# Side-chain edits in a nanobody directed at YafP

The site on the bacterial putative N-acetyltransferase YafP posed a mixed chemical problem. Acidic and basic side chains lay close to aromatic and aliphatic ones, across helices, strands and loops. A binder had to cover nonpolar surface while leaving the neighboring charges either paired or in contact with water.

Target sequence: MNALPTIRRIRPDDLPAVIDLFRDTVRRVNARDYSHEQVTTWAPDEVDPARWATILDPSRFAVVAESDGLLAGFADLEPDGHVDRFFVHADRQRSGVGRALMTALLAEAARLALPRVFSEVSITARPFFESQGFAVLAEQQVLVRGVTFTNYRMELLLKSST

Starting nanobody (VHH) sequence: EVQLLESGGGEVQPGGSLRLSCAASGFTISKNYMSWYRQAPGKQREWVSTILIDGITVYAESVKGRFTISRDNAKNTLYLQMSSLRAEDTAVYYCAKYNKDGGGFFGYSYSWGQGTLVTVKP

A model of the two together, with the target as the first chain:
Amino acid sequence: MNALPTIRRIRPDDLPAVIDLFRDTVRRVNARDYSHEQVTTWAPDEVDPARWATILDPSRFAVVAESDGLLAGFADLEPDGHVDRFFVHADRQRSGVGRALMTALLAEAARLALPRVFSEVSITARPFFESQGFAVLAEQQVLVRGVTFTNYRMELLLKSST
Amino acid sequence: EVQLLESGGGEVQPGGSLRLSCAASGFTISKNYMSWYRQAPGKQREWVSTILIDGITVYAESVKGRFTISRDNAKNTLYLQMSSLRAEDTAVYYCAKYNKDGGGFFGYSYSWGQGTLVTVKP
Repeated sequence: MNALPTIRRIRPDDLPAVIDLFRDTVRRVNARDYSHEQVTTWAPDEVDPARWATILDPSRFAVVAESDGLLAGFADLEPDGHVDRFFVHADRQRSGVGRALMTALLAEAARLALPRVFSEVSITARPFFESQGFAVLAEQQVLVRGVTFTNYRMELLLKSST
Repeated sequence: EVQLLESGGGEVQPGGSLRLSCAASGFTISKNYMSWYRQAPGKQREWVSTILIDGITVYAESVKGRFTISRDNAKNTLYLQMSSLRAEDTAVYYCAKYNKDGGGFFGYSYSWGQGTLVTVKP
């Protein structure tokens, strides 16, 4: 087992490695549950730079997980409680990286006194999100550039004094 | 209803400057990620620049140092100041509003304007 991951805020210089991690994970891990056409549509060779620039928005809580000086995962939480991205490196699956990322996101959600955290979760990631206490609200079909995907709207209700 | 109306395109000599405008209605420009894209004849639409909600700007490498994205929140208008124009900058320029649709897999779309033509003469 490798060293425990360190969680830190994303920096602009991380972006190429973050995009590479996303593409590699979708193509190597999510391919278990999605067709080749779905995988290449979701994670194309050339991503939309405007879409990925949003992770640098300082209103988001965007973090990377590092292990042995290498990127092991990343995630971002929007101010309303939405988890927009959540990815663990293909070679770090089931190694505690996902739990470390989720712990960081939930700590930030608590700091913001959010009533819930929610996300549109892939077939592949659903068991992990359930293990973290998320409940499925709905199965849905998503059309992305002419290709239909199945995912799940999921949420975790949080207790708040305010 | 969301509407985006680009203007300011035209013909210019190499090395020249133009300022493009995008008048927005039906939403508040400063509360949204706003972008410029362009499409040259026979090519795919390509990203030029984005301004984030907090005002941070990001540029394609091909335009960095020559183009400046900005906005005027009182006029609800997005701008692209272009300088040191080159023949390869000839394209229809589009204003785009990022729409998050909640579908996952980067479930999003853009609301597009009709575009404004920029021609850099040889």

All structures and changes in binding described here were predicted by computation, and none was measured. Residues were numbered sequentially along each chain, without an antibody numbering scheme. Each mutant was compared with its parent, the best design up to that point.

## F106L

The binder's predicted affinity for the target increased greatly following F106L in CDR3. The phenylalanine had rested against target F22, W42, W52 and R85. Leucine kept W42 but otherwise lay on a different nonpolar patch, formed by target V142, V144 and F149.

The adjacent binder residue F105 also moved, leaving target Y34, W42 and F149 for F22 and R51 and forming a backbone hydrogen bond to R51. The smaller aliphatic side chain may have let both residues settle into a better arrangement. F106L was carried forward.

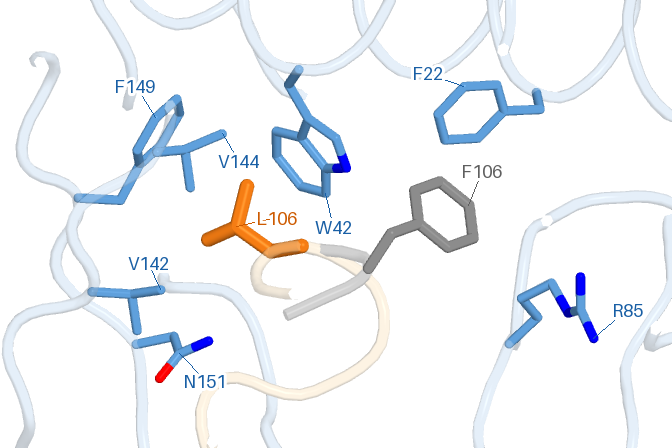
F106L beside target F22, W42, R85, V142, V144, F149 and N151, with the old side chain in gray, the new one in orange and target residues in blue. Each close-up shows one of several predicted models, with close polar atoms joined by dashes; the text goes by what most predictions agree on, which may be fewer bonds.

## D54S

The D54S mutant was assessed against the parent, and its predicted binding was better. In CDR2, binder D54 had touched target P58 while holding a negative charge near target D57. Serine kept the P58 contact and hydrogen-bonded to D57 through both side chain and backbone. The backbone of binder I53 also bonded to D57, although binder L52 lost contact with target L56.

A small neutral residue plausibly relieved the repulsion and gave the loop backbone access to the carboxylate. D54S was retained.

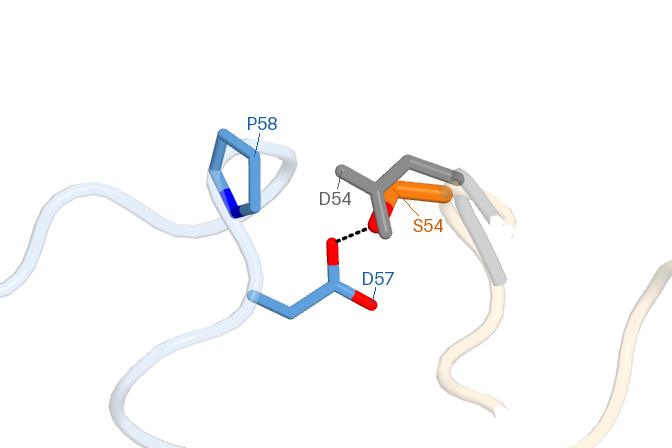
D54S with target D57 and P58.

## I56S

For the binder carrying I56S, the modelled association was on par with that of the parent. The CDR2 isoleucine had leaned on target P58, which serine only grazed, and binder Y37 gained a contact with target A50. The bulk of I56 therefore appeared to contribute little. The parent was unchanged.

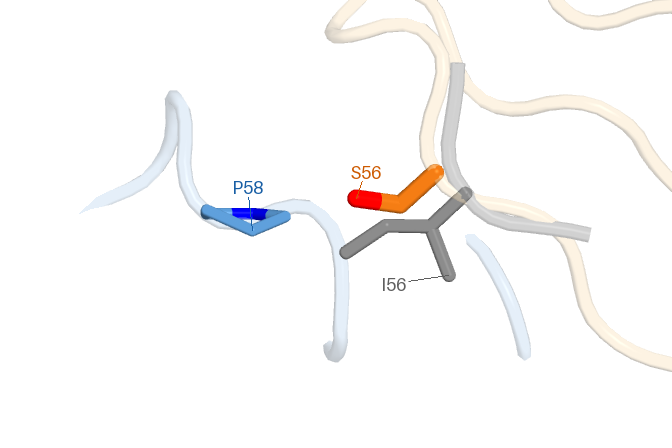
I56S with target P58.

## Y33V, S54G and L106I

Together, Y33V, S54G and L106I seemed to hurt predicted binding. In CDR1, valine still touched target T54 but lost the tyrosine's hydrogen bonds to target D57 and R60. Binder G54 kept only the backbone bond to D57, and binder I106 held target W42, V142 and F149 but not V144. Every edit removed contacts, so the decline could not be assigned to any one of them. The mutant was set aside.

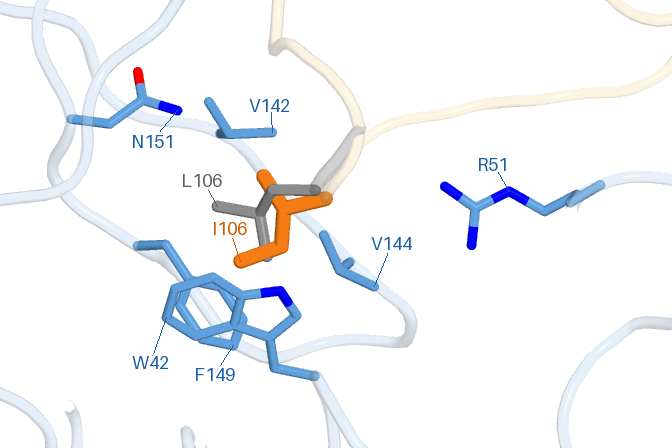
L106I with target W42, R51, V142, V144, F149 and N151.

## S54A

The S54A mutant's computed grip on the target was neither tighter nor looser than before. Alanine preserved the backbone bond to target D57 and the contact with P58. The serine hydroxyl's bond to D57 disappeared, as did that of binder Y33, while binder L52 regained target L56.

The hydroxyl thus seemed dispensable, suggesting that D54S had helped mainly by removing charge or bulk. Serine stayed in the parent.

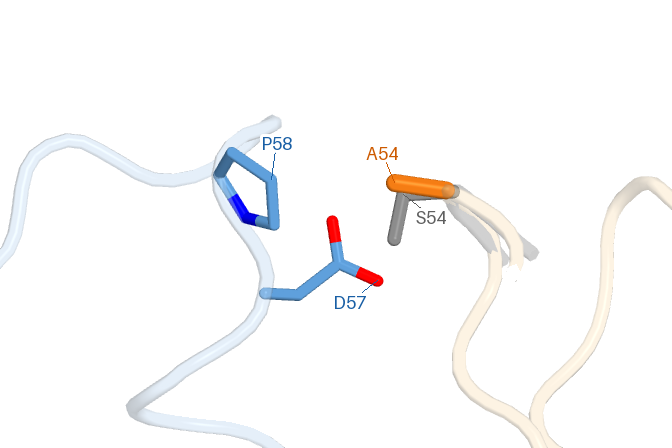
S54A with target D57 and P58.

## S35T

The S35T mutant was predicted to bind about as strongly as the parent. Threonine, with its extra methyl group, turned a marginal CDR1 contact with target A50 into a closer one, but this small addition brought no evident benefit. The edit was not kept.

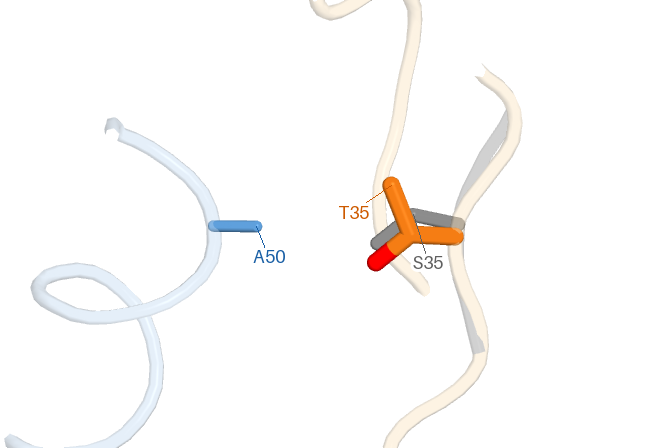
S35T with target A50.

## F105S

Predicted affinity was maintained following F105S. Binder F105 had contacted target F22, R51, W52, D84 and R85, with a backbone bond to R51. Serine instead hydrogen-bonded to target W42 and touched F87. Binder G104 gained a backbone bond to target E120, and binder Y108 came against target D48.

These new interactions may have offset the loss of the ring, showing that a well-surrounded residue can still be replaceable. The parent kept F105.

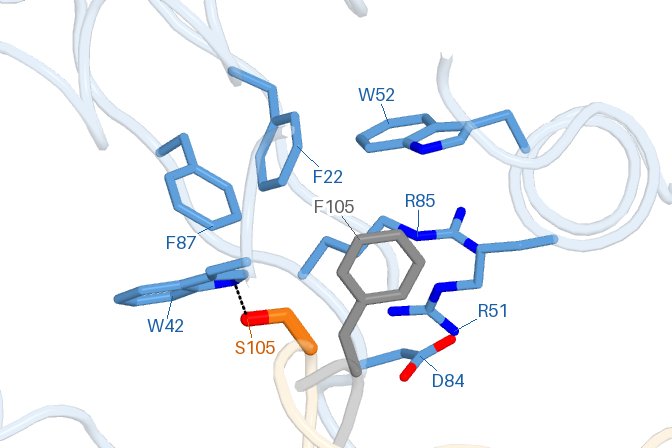
F105S with target F22, W42, R51, W52, D84, R85 and F87.

## K31S, I56S and Y98M

The mutant combining K31S, I56S and Y98M was judged better than the parent in predicted binding. Binder position 31 had no persistent target contact before or after, and position 56 continued to touch target P58. In CDR3, Y98 had contacted and hydrogen-bonded to target R51. Methionine gave up that bond but lay across target A50, R51 and T54. Binder Y108 also gained packing and a hydrogen bond with target D48.

A flexible methionine fitting along the helix was a reasonable explanation, particularly as I56S alone had been neutral. However, Y98M was not tested separately, and K31S altered the binder's net charge. All three edits were carried forward.

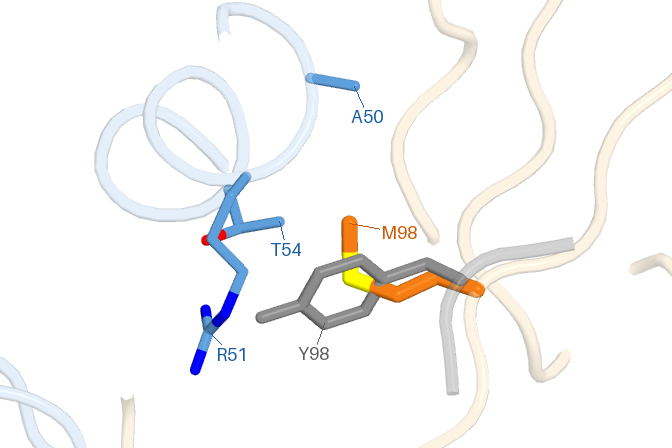
Y98M with target A50, R51 and T54.

## G102S

With G102S, the computed association was about as favorable as the parent's. Either residue bonded to target Q140 through its backbone, and the serine side chain added no contact. Elsewhere, binder K100 moved away from the like charge of target R60, and binder F105 lost its backbone bond to target R51. Glycine was retained.

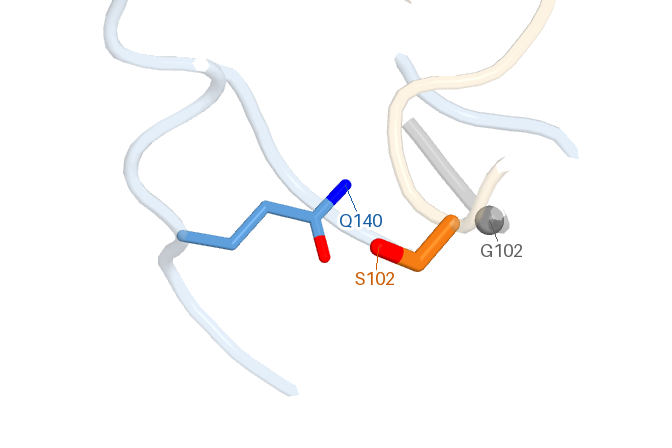
G102S with target Q140.

## G104Q

G104Q appeared to weaken binding in the model. Glycine had only brushed target R51, D84 and E120. Glutamine pressed against E120, but the backbone bonds from binder G102 to target Q140 and from binder G103 to target N151 were lost. The separation of binder K100 from target R60 evidently did not compensate.

The loop may have depended on the small size or backbone freedom of glycine here. The edit was dropped.

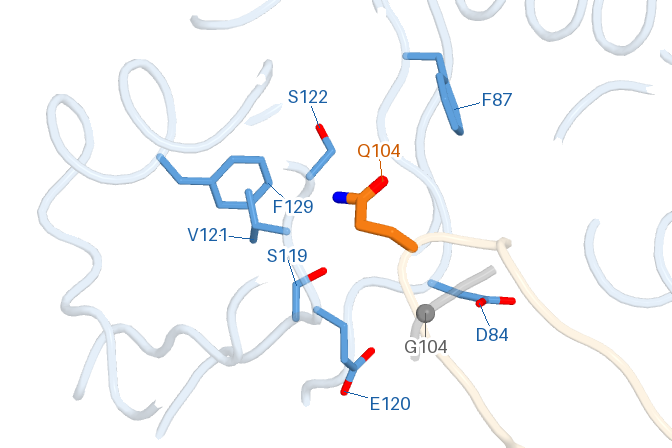
G104Q, with the old binder laid onto the new pose, near target D84, F87, S119, E120, V121, S122 and F129.

## G102H

The G102H mutant's predicted hold on the target was essentially unchanged. Histidine kept the backbone bond to target Q140, while binder F105 again lost its bond to target R51. Like the serine result, this suggested that position 102 acted through its main chain and had room for different side chains. The parent remained as it was.

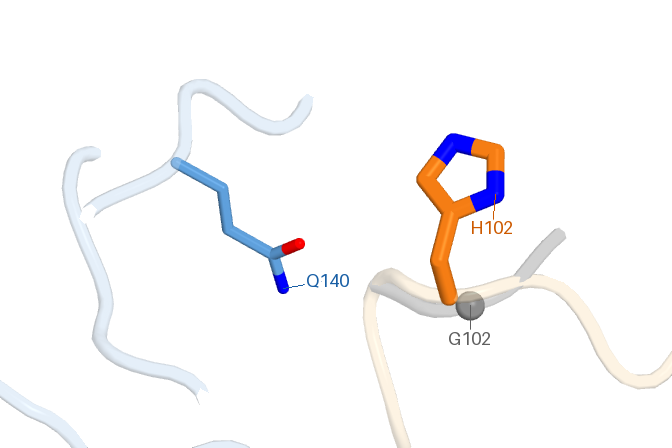
G102H with target Q140.

## F105S in the M98 background

Made in the current parent, F105S was expected to leave binding about as strong. The ring's contacts gave way to a backbone bond with target W42 and a contact with F87. Binder G104 and Y108 gained bonds to target R51 and D84, respectively, whereas binder G103 and Y108 lost theirs to target N151 and D48. Binder K100 also drew away from target R60. Once more, the loop appeared to compensate by rearranging, and the edit was not adopted.

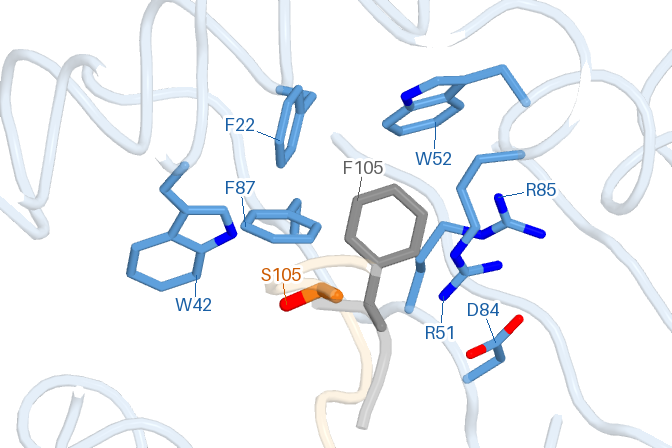
F105S beside target F22, W42, R51, W52, D84, R85 and F87.

## I53H, F105R and Y108Q

Following I53H, F105R and Y108Q, predicted affinity decreased relative to the parent. Binder H53 preserved the backbone bond to target D57. Binder R105 left the phenylalanine's site for target E120, and binder Q108 exchanged target D48 and R51 for V144.

The CDR3 backbone shifted too, losing its bond to target N151 and reaching target Q140 through G103 instead of G102. This reorganization was a plausible cause, although the edits were not separated. None was kept.

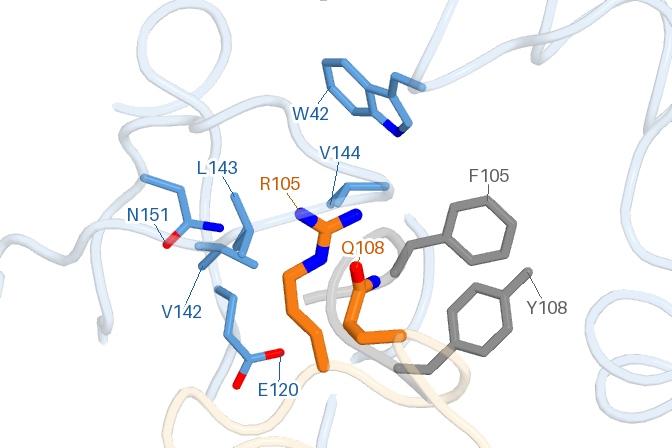
F105R and Y108Q, with the old binder laid onto the new pose, near target W42, E120, V142, L143, V144 and N151.

## S54N

Compared with the parent, S54N was judged worse in computed binding. Asparagine touched target P58 but made neither of serine's hydrogen bonds to D57. Binder I53 also lost its backbone bond to D57, and binder Y33 no longer rested on target R60.

Asparagine is neutral and close to aspartate in size, so bulk as well as charge probably mattered at this position. Serine was retained.

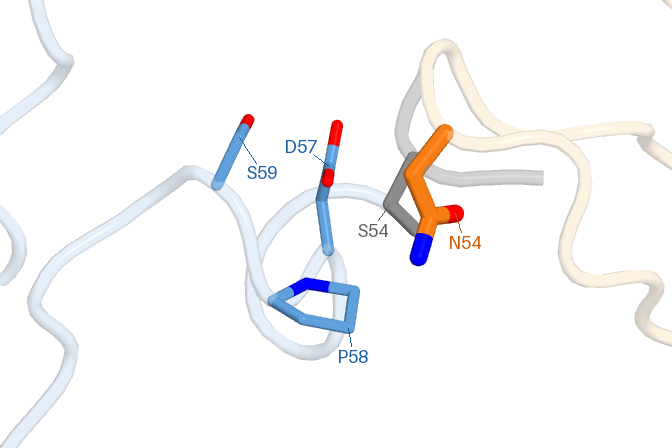
S54N with target D57, P58 and S59.

## Y33V, F105S and L106I

For the binder carrying Y33V, F105S and L106I, predicted association was on par with the parent's. Binder V33 kept only target T54, giving up D57 and R60. Binder S105 bonded to target W42 through both backbone and side chain and touched F87, while I106 kept leucine's contacts with target W42, V144 and F149. Binder L52 gained target T54, and several other CDR3 hydrogen bonds were gained or lost.

Y33V and L106I had also been present in the weaker mutant containing S54G. This cast suspicion on the glycine, but the different parent and possible compensation by S105 left the question open. The parent was kept.

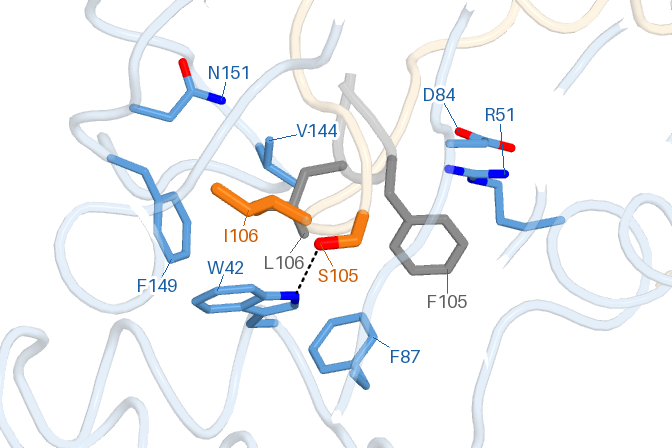
F105S and L106I with target W42, R51, D84, F87, V144, F149 and N151.

## The design with K31S, D54S, I56S, Y98M and F106L

The best design overall carried these five edits. It was predicted to bind far better than the starting nanobody, and its interface was modelled with confidence.

Final sequence: EVQLLESGGGEVQPGGSLRLSCAASGFTISSNYMSWYRQAPGKQREWVSTILISGSTVYAESVKGRFTISRDNAKNTLYLQMSSLRAEDTAVYYCAKMNKDGGGFLGYSYSWGQGTLVTVKP

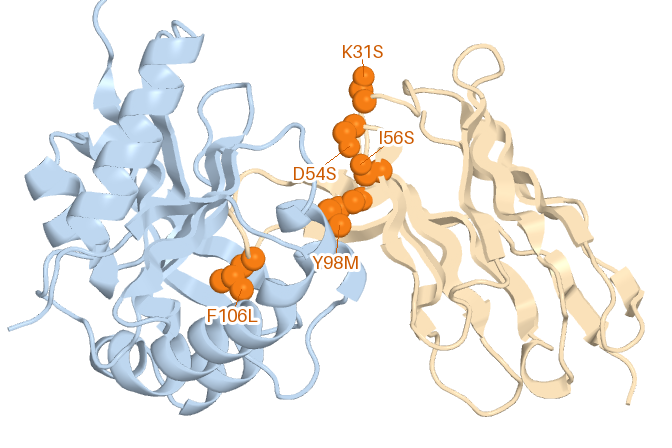
The final complex, with the target in pale blue, the binder in pale orange and side chains that differ from the start as orange spheres.

## What the predictions favored

The clearest preferences were for leucine over phenylalanine at binder position 106, against target W42, V144 and F149, and for a small neutral side chain at binder position 54. Serine or alanine there allowed the CDR2 backbone to bond to target D57. Binder M98, lying on target A50, R51 and T54, was favored as part of a combination.

Around these positions, binder Y37, Y108 and Y110 hydrogen-bonded to target D48, binder Y33 engaged target D57 and R60, and binder K100 formed a salt bridge with target E78. The backbone of binder G102 and G103 reached target Q140 and N151. Binder positions 35, 56 and 102 tolerated the substitutions tried, and position 105 accepted either phenylalanine or serine.

The predictions disfavored aspartate or asparagine at binder position 54, glutamine in place of G104, and the combinations Y33V/S54G/L106I and I53H/F105R/Y108Q. Overall, they favored aliphatic side chains fitted to the nonpolar patches, with small residues at positions 54 and 104, where the loops approached the target through their backbones.